Side-chain requirements of a minibinder against a Sphingomonas PemK/MazF toxin

The target was a PemK/MazF family toxin from a type II toxin-antitoxin system of Sphingomonas, with the sequence: MLRRGDIIIASEKGPYAGKPRPWLVLQNSAFLDRPSSITVCMITSDALPSAFRIAVMPDDRNNLRDASIVLLDKILTIRDVAVDTVIGSLDDGTMTRVDDAARLWLNL

The starting design was a helical minibinder of 92 residues: GPVPTEEARRFAERAAARAEAMGIEASEEVREALRRIASQVLERAEELGLQTEENVEGAVLFFFMHGRMKVRDRENPTIADVLRVALEHLAQ

Predicted complex (target, then binder):
Amino acid sequence: MLRRGDIIIASEKGPYAGKPRPWLVLQNSAFLDRPSSITVCMITSDALPSAFRIAVMPDDRNNLRDASIVLLDKILTIRDVAVDTVIGSLDDGTMTRVDDAARLWLNL
Amino acid sequence: GPVPTEEARRFAERAAARAEAMGIEASEEVREALRRIASQVLERAEELGLQTEENVEGAVLFFFMHGRMKVRDRENPTIADVLRVALEHLAQ
């Protein structure tokens, strides 16, 4: 079962259709029991960090390959069938920074 | 270039400590690279939307690690190579 803070490998449809890539699950875990869609945000190594784009270093929990940026300004909904695998998760401290970045971006 | 500010030196030391925790030896050459990266991050902090000290520190470390990633497969990569790539990415 997916949880908020999981890092999944999935293929996004649309203009960025291509290789499977990492995404951060943002959806409340209470709504991840058999979801039809999953709210996520993009993870990439090629963006610039900011108050709403959180730098994350690879570790044994997240299993990212490279220093990466979590993009809270690139929030998407993907279909459940697009999920290939779960590779790891962000720690609680990092998720606090993600939460703050999401609140900033969405004015909540 | 100009001498790094006290603020840039502080963020470079924080980033160096985190790099050491990740198993990277923070030699004087690495510390100098981090100071140069920190100076550029601080110069662009408003443009990048970096609002907290944690954002700035994370950015400094990110650019250094990004540079390391990009040069890891080169023949005889140096810290100067790492710094050049980091600053090129930061300048985008």

The site centred on a target loop running from S45 to A51, together with the nearby target residues A55, M57 and D66 to I69. It offered nonpolar side chains, exposed backbone groups and two acidic residues, D46 and D66. The binder met this surface mainly with helix 3, supported by the preceding loop and by one residue from each of helices 1, 2 and 4.

All structures and changes in binding described here came from computation, not experiment. Each round made one mutation in the running best, which at first was the starting design. Mutations always refer to the binder.

Round 1. H89→R, in helix 4, was predicted to weaken binding. The histidine had formed a hydrogen bond to the backbone of target A47 and rested against target L48. The arginine variant could not be placed reliably on the target, so its contacts are unknown. A compact ring may combine these two roles more readily than a long, flexible side chain.

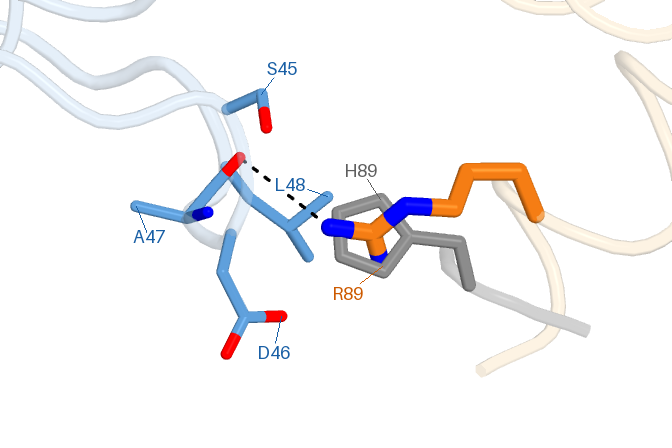
The H89→R mutation beside target S45, D46, A47 and L48, with the old side chain in gray, the new one in orange and target residues in blue. In every panel, a dashed line is a polar contact in that particular model; the text goes by what most predictions agree on, which may be fewer bonds.

Round 2. With F62→M, in helix 3, the modelled interface deteriorated sharply. The phenylalanine had lain against target P49, A55, A67, S68 and I69, bridging several segments of the chain. No dependable binding arrangement emerged with methionine, which is also nonpolar but lacks the broad, rigid face that this patch may require.

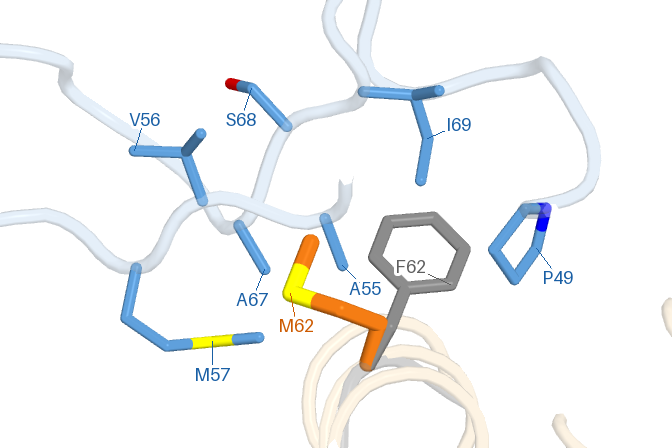
F62→M, with the variant laid onto the earlier design's pose, among target P49, A55, M57, A67, S68 and I69.

Round 3. F63→K, at the next position of helix 3, was predicted to weaken binding greatly. The original ring had covered target L48 and P49, whereas the position of the lysine variant was uncertain. The mutation probably removed useful nonpolar packing and brought a charge to a surface poorly suited to one.

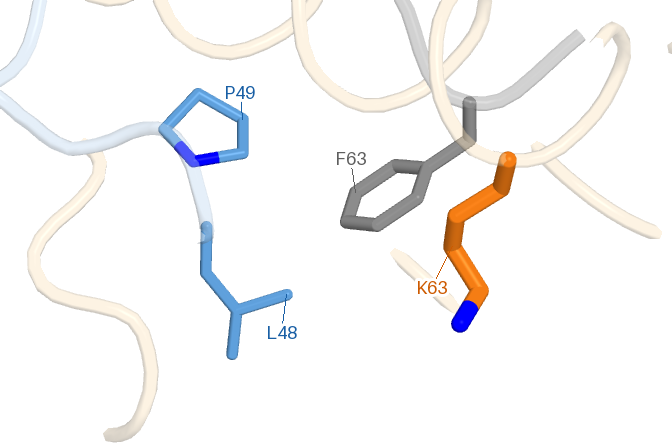
F63→K, with the variant superimposed on the earlier design's pose, beside target L48 and P49.

Round 4. F62→L caused a large deterioration of the modelled interface. No trustworthy model showed how leucine would meet the patch between target P49 and I69 that phenylalanine had occupied. With both a branched and an unbranched replacement faring badly, hydrophobicity alone seemed insufficient here.

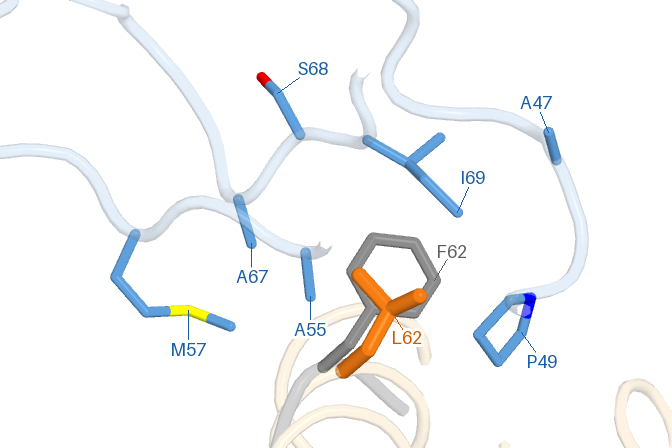
F62→L among target A47, P49, A55, M57, A67, S68 and I69.

Round 5. M65→K, in helix 3, was predicted to weaken binding severely. Methionine had packed against target M57, and the lysine variant yielded no reliable complex. The two side chains are similar in length, which suggests that the difficulty lay in placing a charged end group beside the target's nonpolar methionine.

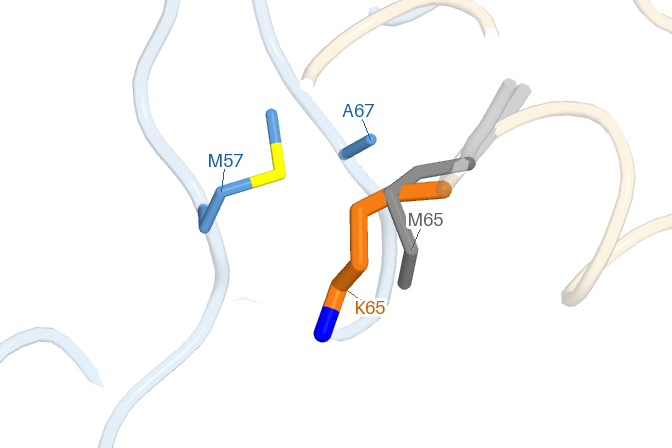
M65→K beside target M57 and A67.

Round 6. After F63→W, the modelled interface deteriorated greatly. Tryptophan retained the aromatic character of the ring that had covered target L48 and P49, yet the variant could not be positioned with confidence. Its larger ring system may not have fitted, which, taken with the lysine result, would make this position sensitive to both size and polarity.

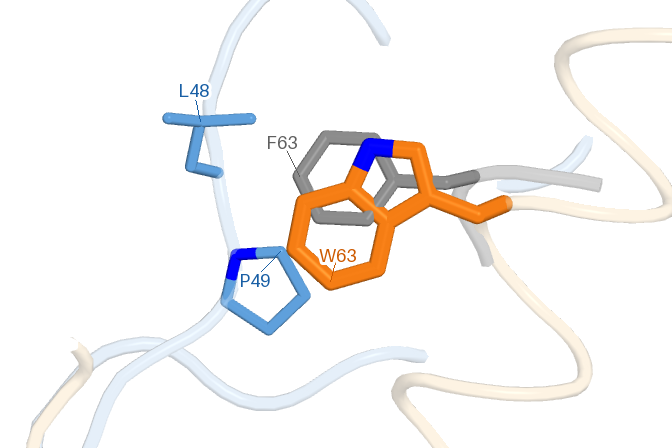
F63→W beside target L48 and P49.

Round 7. R72→K, in helix 3, left predicted binding about the same and was not carried forward. Arginine had formed a salt bridge with target D66, while lysine made no persistent contact with the target. Either that bridge contributed little, or a positive charge in the vicinity was an adequate substitute.

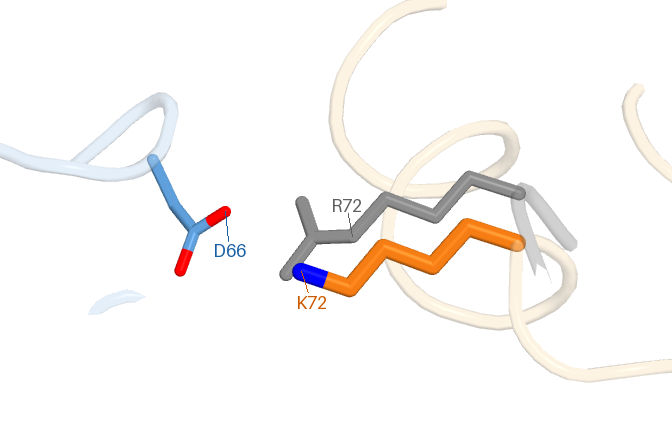
R72→K near target D66.

Round 8. F62→H was predicted to weaken binding by a wide margin, and the starting design remained the running best. The histidine variant had no well-defined placement. Although histidine has a flat ring, it is smaller and more polar than phenylalanine, and presumably a poor partner for target P49, A55 and I69.

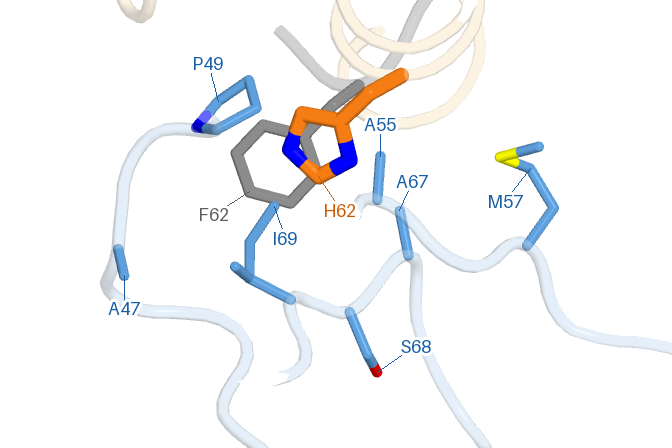
F62→H among target A47, P49, A55, M57, A67, S68 and I69.

Round 9. Q51→E, in the loop before helix 3, was predicted to strengthen binding greatly, and the variant became the running best. Glutamine had touched target A51, whereas glutamate had no stable target contact in this model. Elsewhere, binder M65 gained a contact with target A67, and binder N55 lost its packing against target A51. These small shifts do not explain so large a gain, although the new charge may have acted at a distance or altered the loop.

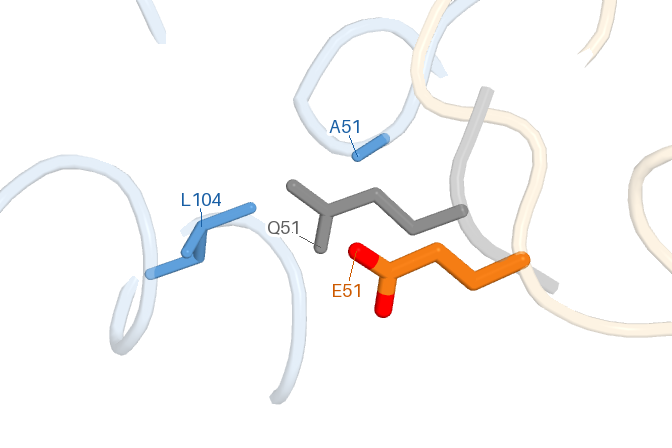
Q51→E with target A51 and L104.

Round 10. N55→E, made in helix 3 of the design now carrying E51, caused the modelled interface to deteriorate. Asparagine had only grazed target R97. Glutamate formed no salt bridge with that arginine and instead brushed target A51. An unpaired charge at the edge of the interface may have been unfavorable, but such faint contacts are weak evidence.

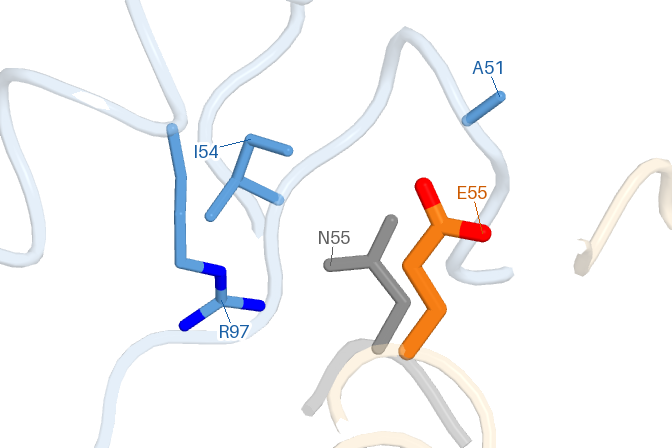
N55→E with target A51, I54 and R97.

Round 11. K70→R, in helix 3, was predicted to weaken binding sharply. Lysine had formed a salt bridge with target D46, but arginine held no lasting contact despite carrying the same charge. This pairing therefore appeared to depend on the reach and shape of the side chain.

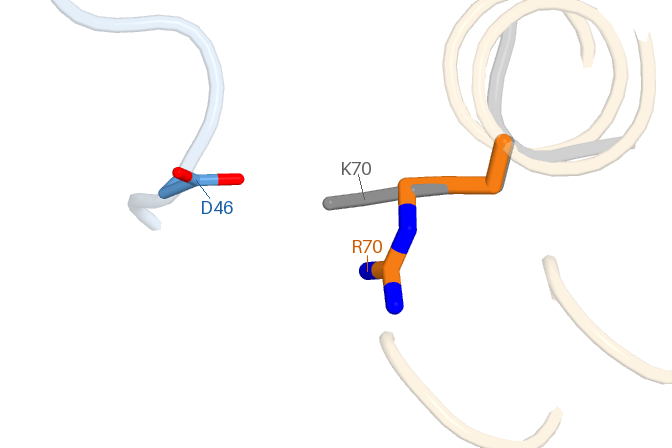
K70→R near target D46.

Round 12. With E54→S, in helix 3, the modelled interface deteriorated. Both glutamate and serine made only marginal contact with target R97, so the contacts offer no clear explanation. Serine is less favorable in a helix, and it may have made this part of the binder less stable.

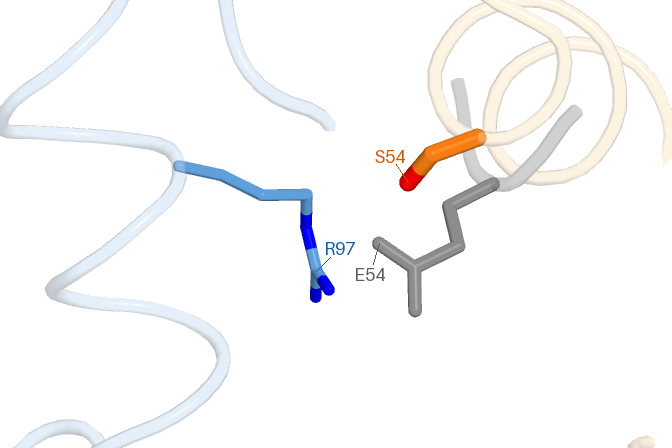
E54→S near target R97.

Round 13. N55→Q improved the modelled interface and joined E51 in the running best. Where asparagine had lightly touched target R97, glutamine lightly touched target S50 and A51. Its extra methylene group may have brought the amide within reach of the target loop. Glutamate, which has a similar length, had fared worse, suggesting that the added reach helped only when the side chain stayed neutral.

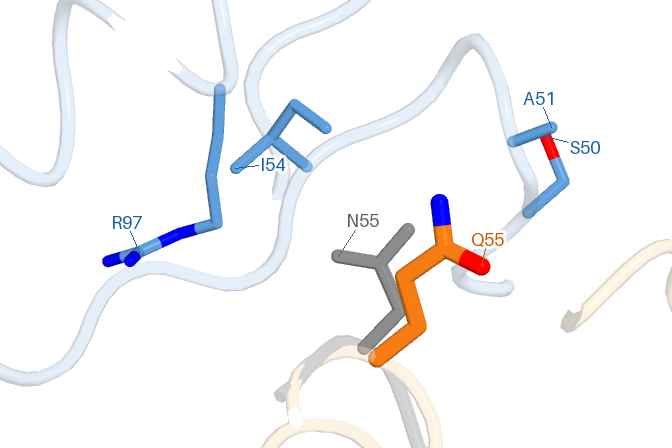
N55→Q with target S50, A51, I54 and R97.

Round 14. M65→E was predicted to weaken binding. In the running best, methionine lay against both target M57 and A67, and glutamate kept only the contact with M57. Charges of both signs had now been unfavorable at this position, consistent with a preference for a nonpolar side chain.

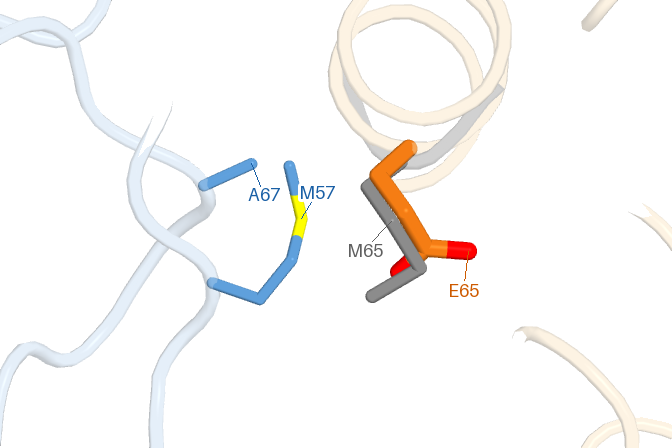
M65→E beside target M57 and A67.

Round 15. M69→D, in helix 3, was predicted to strengthen binding greatly and was carried forward with E51 and Q55. Methionine had rested against target S45 and D66. Aspartate lost the first contact, kept the second and added a hydrogen bond to the backbone of target A67. It also placed a negative charge close to that of target D66, which would ordinarily be repulsive. A short carboxylate side chain is a good acceptor for a backbone NH group, and this bond plausibly outweighed the repulsion.

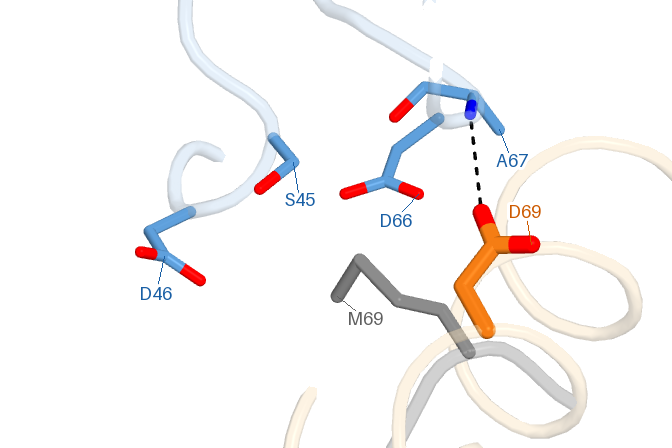
M69→D with target S45, D46, D66 and A67.

Round 16. F62→Y produced no appreciable change in predicted binding, and phenylalanine was retained. Tyrosine preserved the packing against target P49, A55, A67 and I69 and added hydrogen bonds to the backbone of target S45 and A47. It lost the contacts that phenylalanine now made with target M57 and S68. These gains and losses may have cancelled. Set against methionine, leucine and histidine, the result pointed to the six-membered aromatic ring as the important feature.

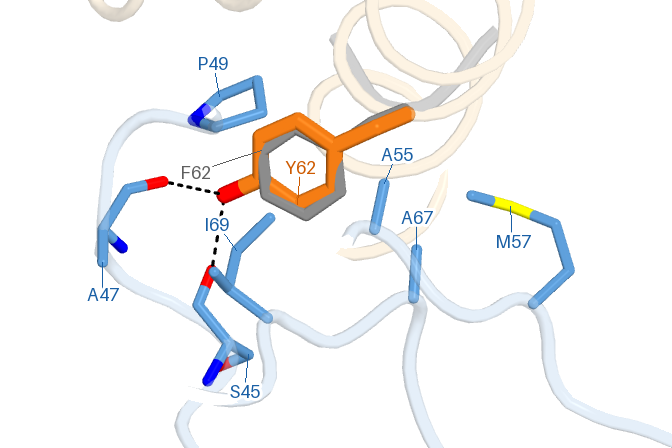
F62→Y among target S45, A47, P49, A55, M57, A67 and I69.

Round 17. After L90→F, in helix 4, the modelled interface deteriorated severely. Neither side chain made sustained contact with the target. However, the adjacent binder residue H89 lost both its packing against target D46 and its hydrogen bond to the backbone of target A47. The bulkier ring probably acted indirectly, by disturbing the position of helix 4.

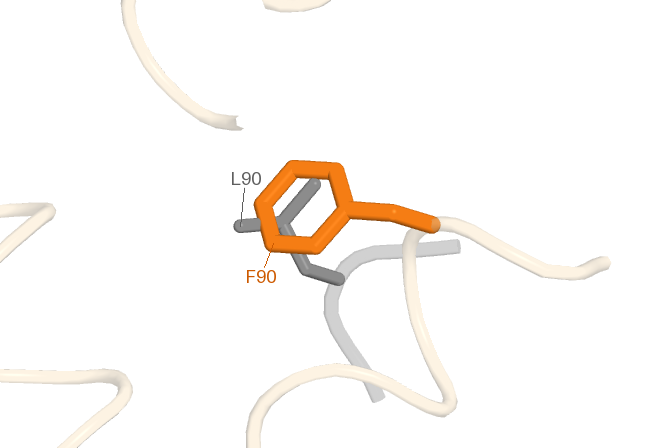
L90→F, with the old binder laid onto the new pose and no target residue close enough to be drawn.

Round 18. E54→I left predicted binding essentially unchanged and was not adopted. By this stage the glutamate packed against target R97, and isoleucine did likewise, although binder Q55 lost its contact with target A51. A negative charge thus seemed dispensable here. Side-chain bulk may matter more, which would fit the poorer result with serine, though that mutation was made in an earlier design.

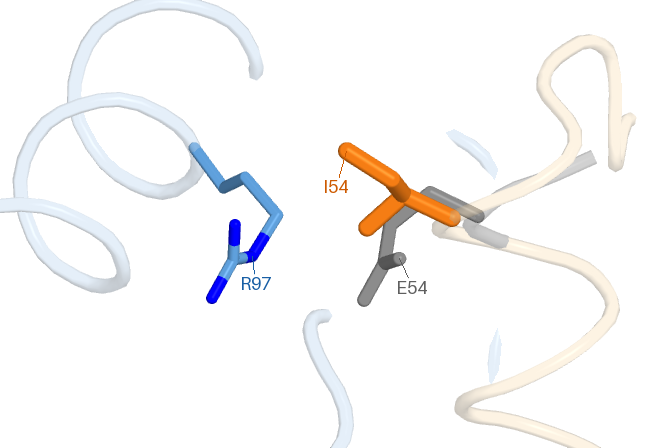
E54→I beside target R97.

Round 19. L50→A, in the loop before helix 3, was predicted to weaken binding. Leucine had packed against target S50, while alanine found no regular partner. The backbone hydrogen bond between binder G49 and target A51 also disappeared, as did the contacts of binder M22 with target M57 and of binder L48 with target L48. New contacts formed between binder L48 and target P49 and between binder H89 and target A47. Such scattered changes suggest that the leucine helped to seat the binder as a whole.

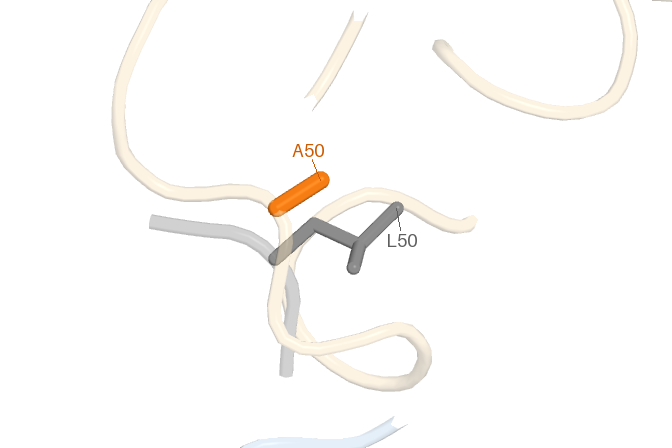
L50→A, with the old binder superimposed on the new pose and no target residue near enough to be shown.

The best design overall was the one obtained in round 15, which carried Q51→E, N55→Q and M69→D. It was predicted to bind far more strongly than the starting design, and its interface was modelled with confidence. In this model, binder E51 and Q55 both lay against target A51.

Its sequence was: GPVPTEEARRFAERAAARAEAMGIEASEEVREALRRIASQVLERAEELGLETEEQVEGAVLFFFMHGRDKVRDRENPTIADVLRVALEHLAQ

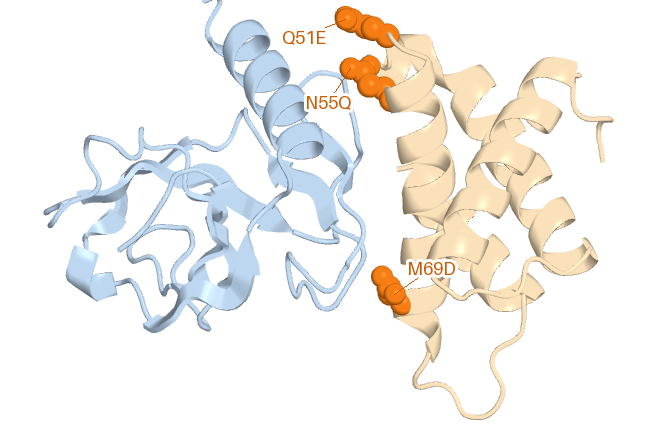
The whole final complex, with the target in pale blue, the binder in pale orange and the side chains that differ from the start as orange spheres.

Taken together, the predictions favor a binder that presents a closely fitted nonpolar centre on helix 3. Binder position 62 calls for phenylalanine or tyrosine over target P49, A55, A67 and I69. Position 63 favors phenylalanine against target L48 and P49, and position 65 favors methionine against target M57.

Around this centre, the predictions favor polar groups that meet the target backbone, notably binder D69 with target A67 and binder H89 with target A47. Binder G49 and H66 also formed hydrogen bonds to the target backbone, but neither was varied. Lysine is preferred at binder position 70 for its salt bridge with target D46, whereas position 72 tolerates either arginine or lysine. Near the start of helix 3, the favored binder residues are leucine at 50, glutamate at 51, glutamate or isoleucine at 54 and glutamine at 55, although the benefit of E51 remains unexplained.

The predictions argue against aliphatic side chains or histidine at binder position 62, added bulk or positive charge at 63, and either charge at 65. They also disfavor glutamate at 55, small side chains at 50 and 54, arginine at 70 or 89, and a bulky ring at 90, which may displace a neighbouring contact without itself touching the target.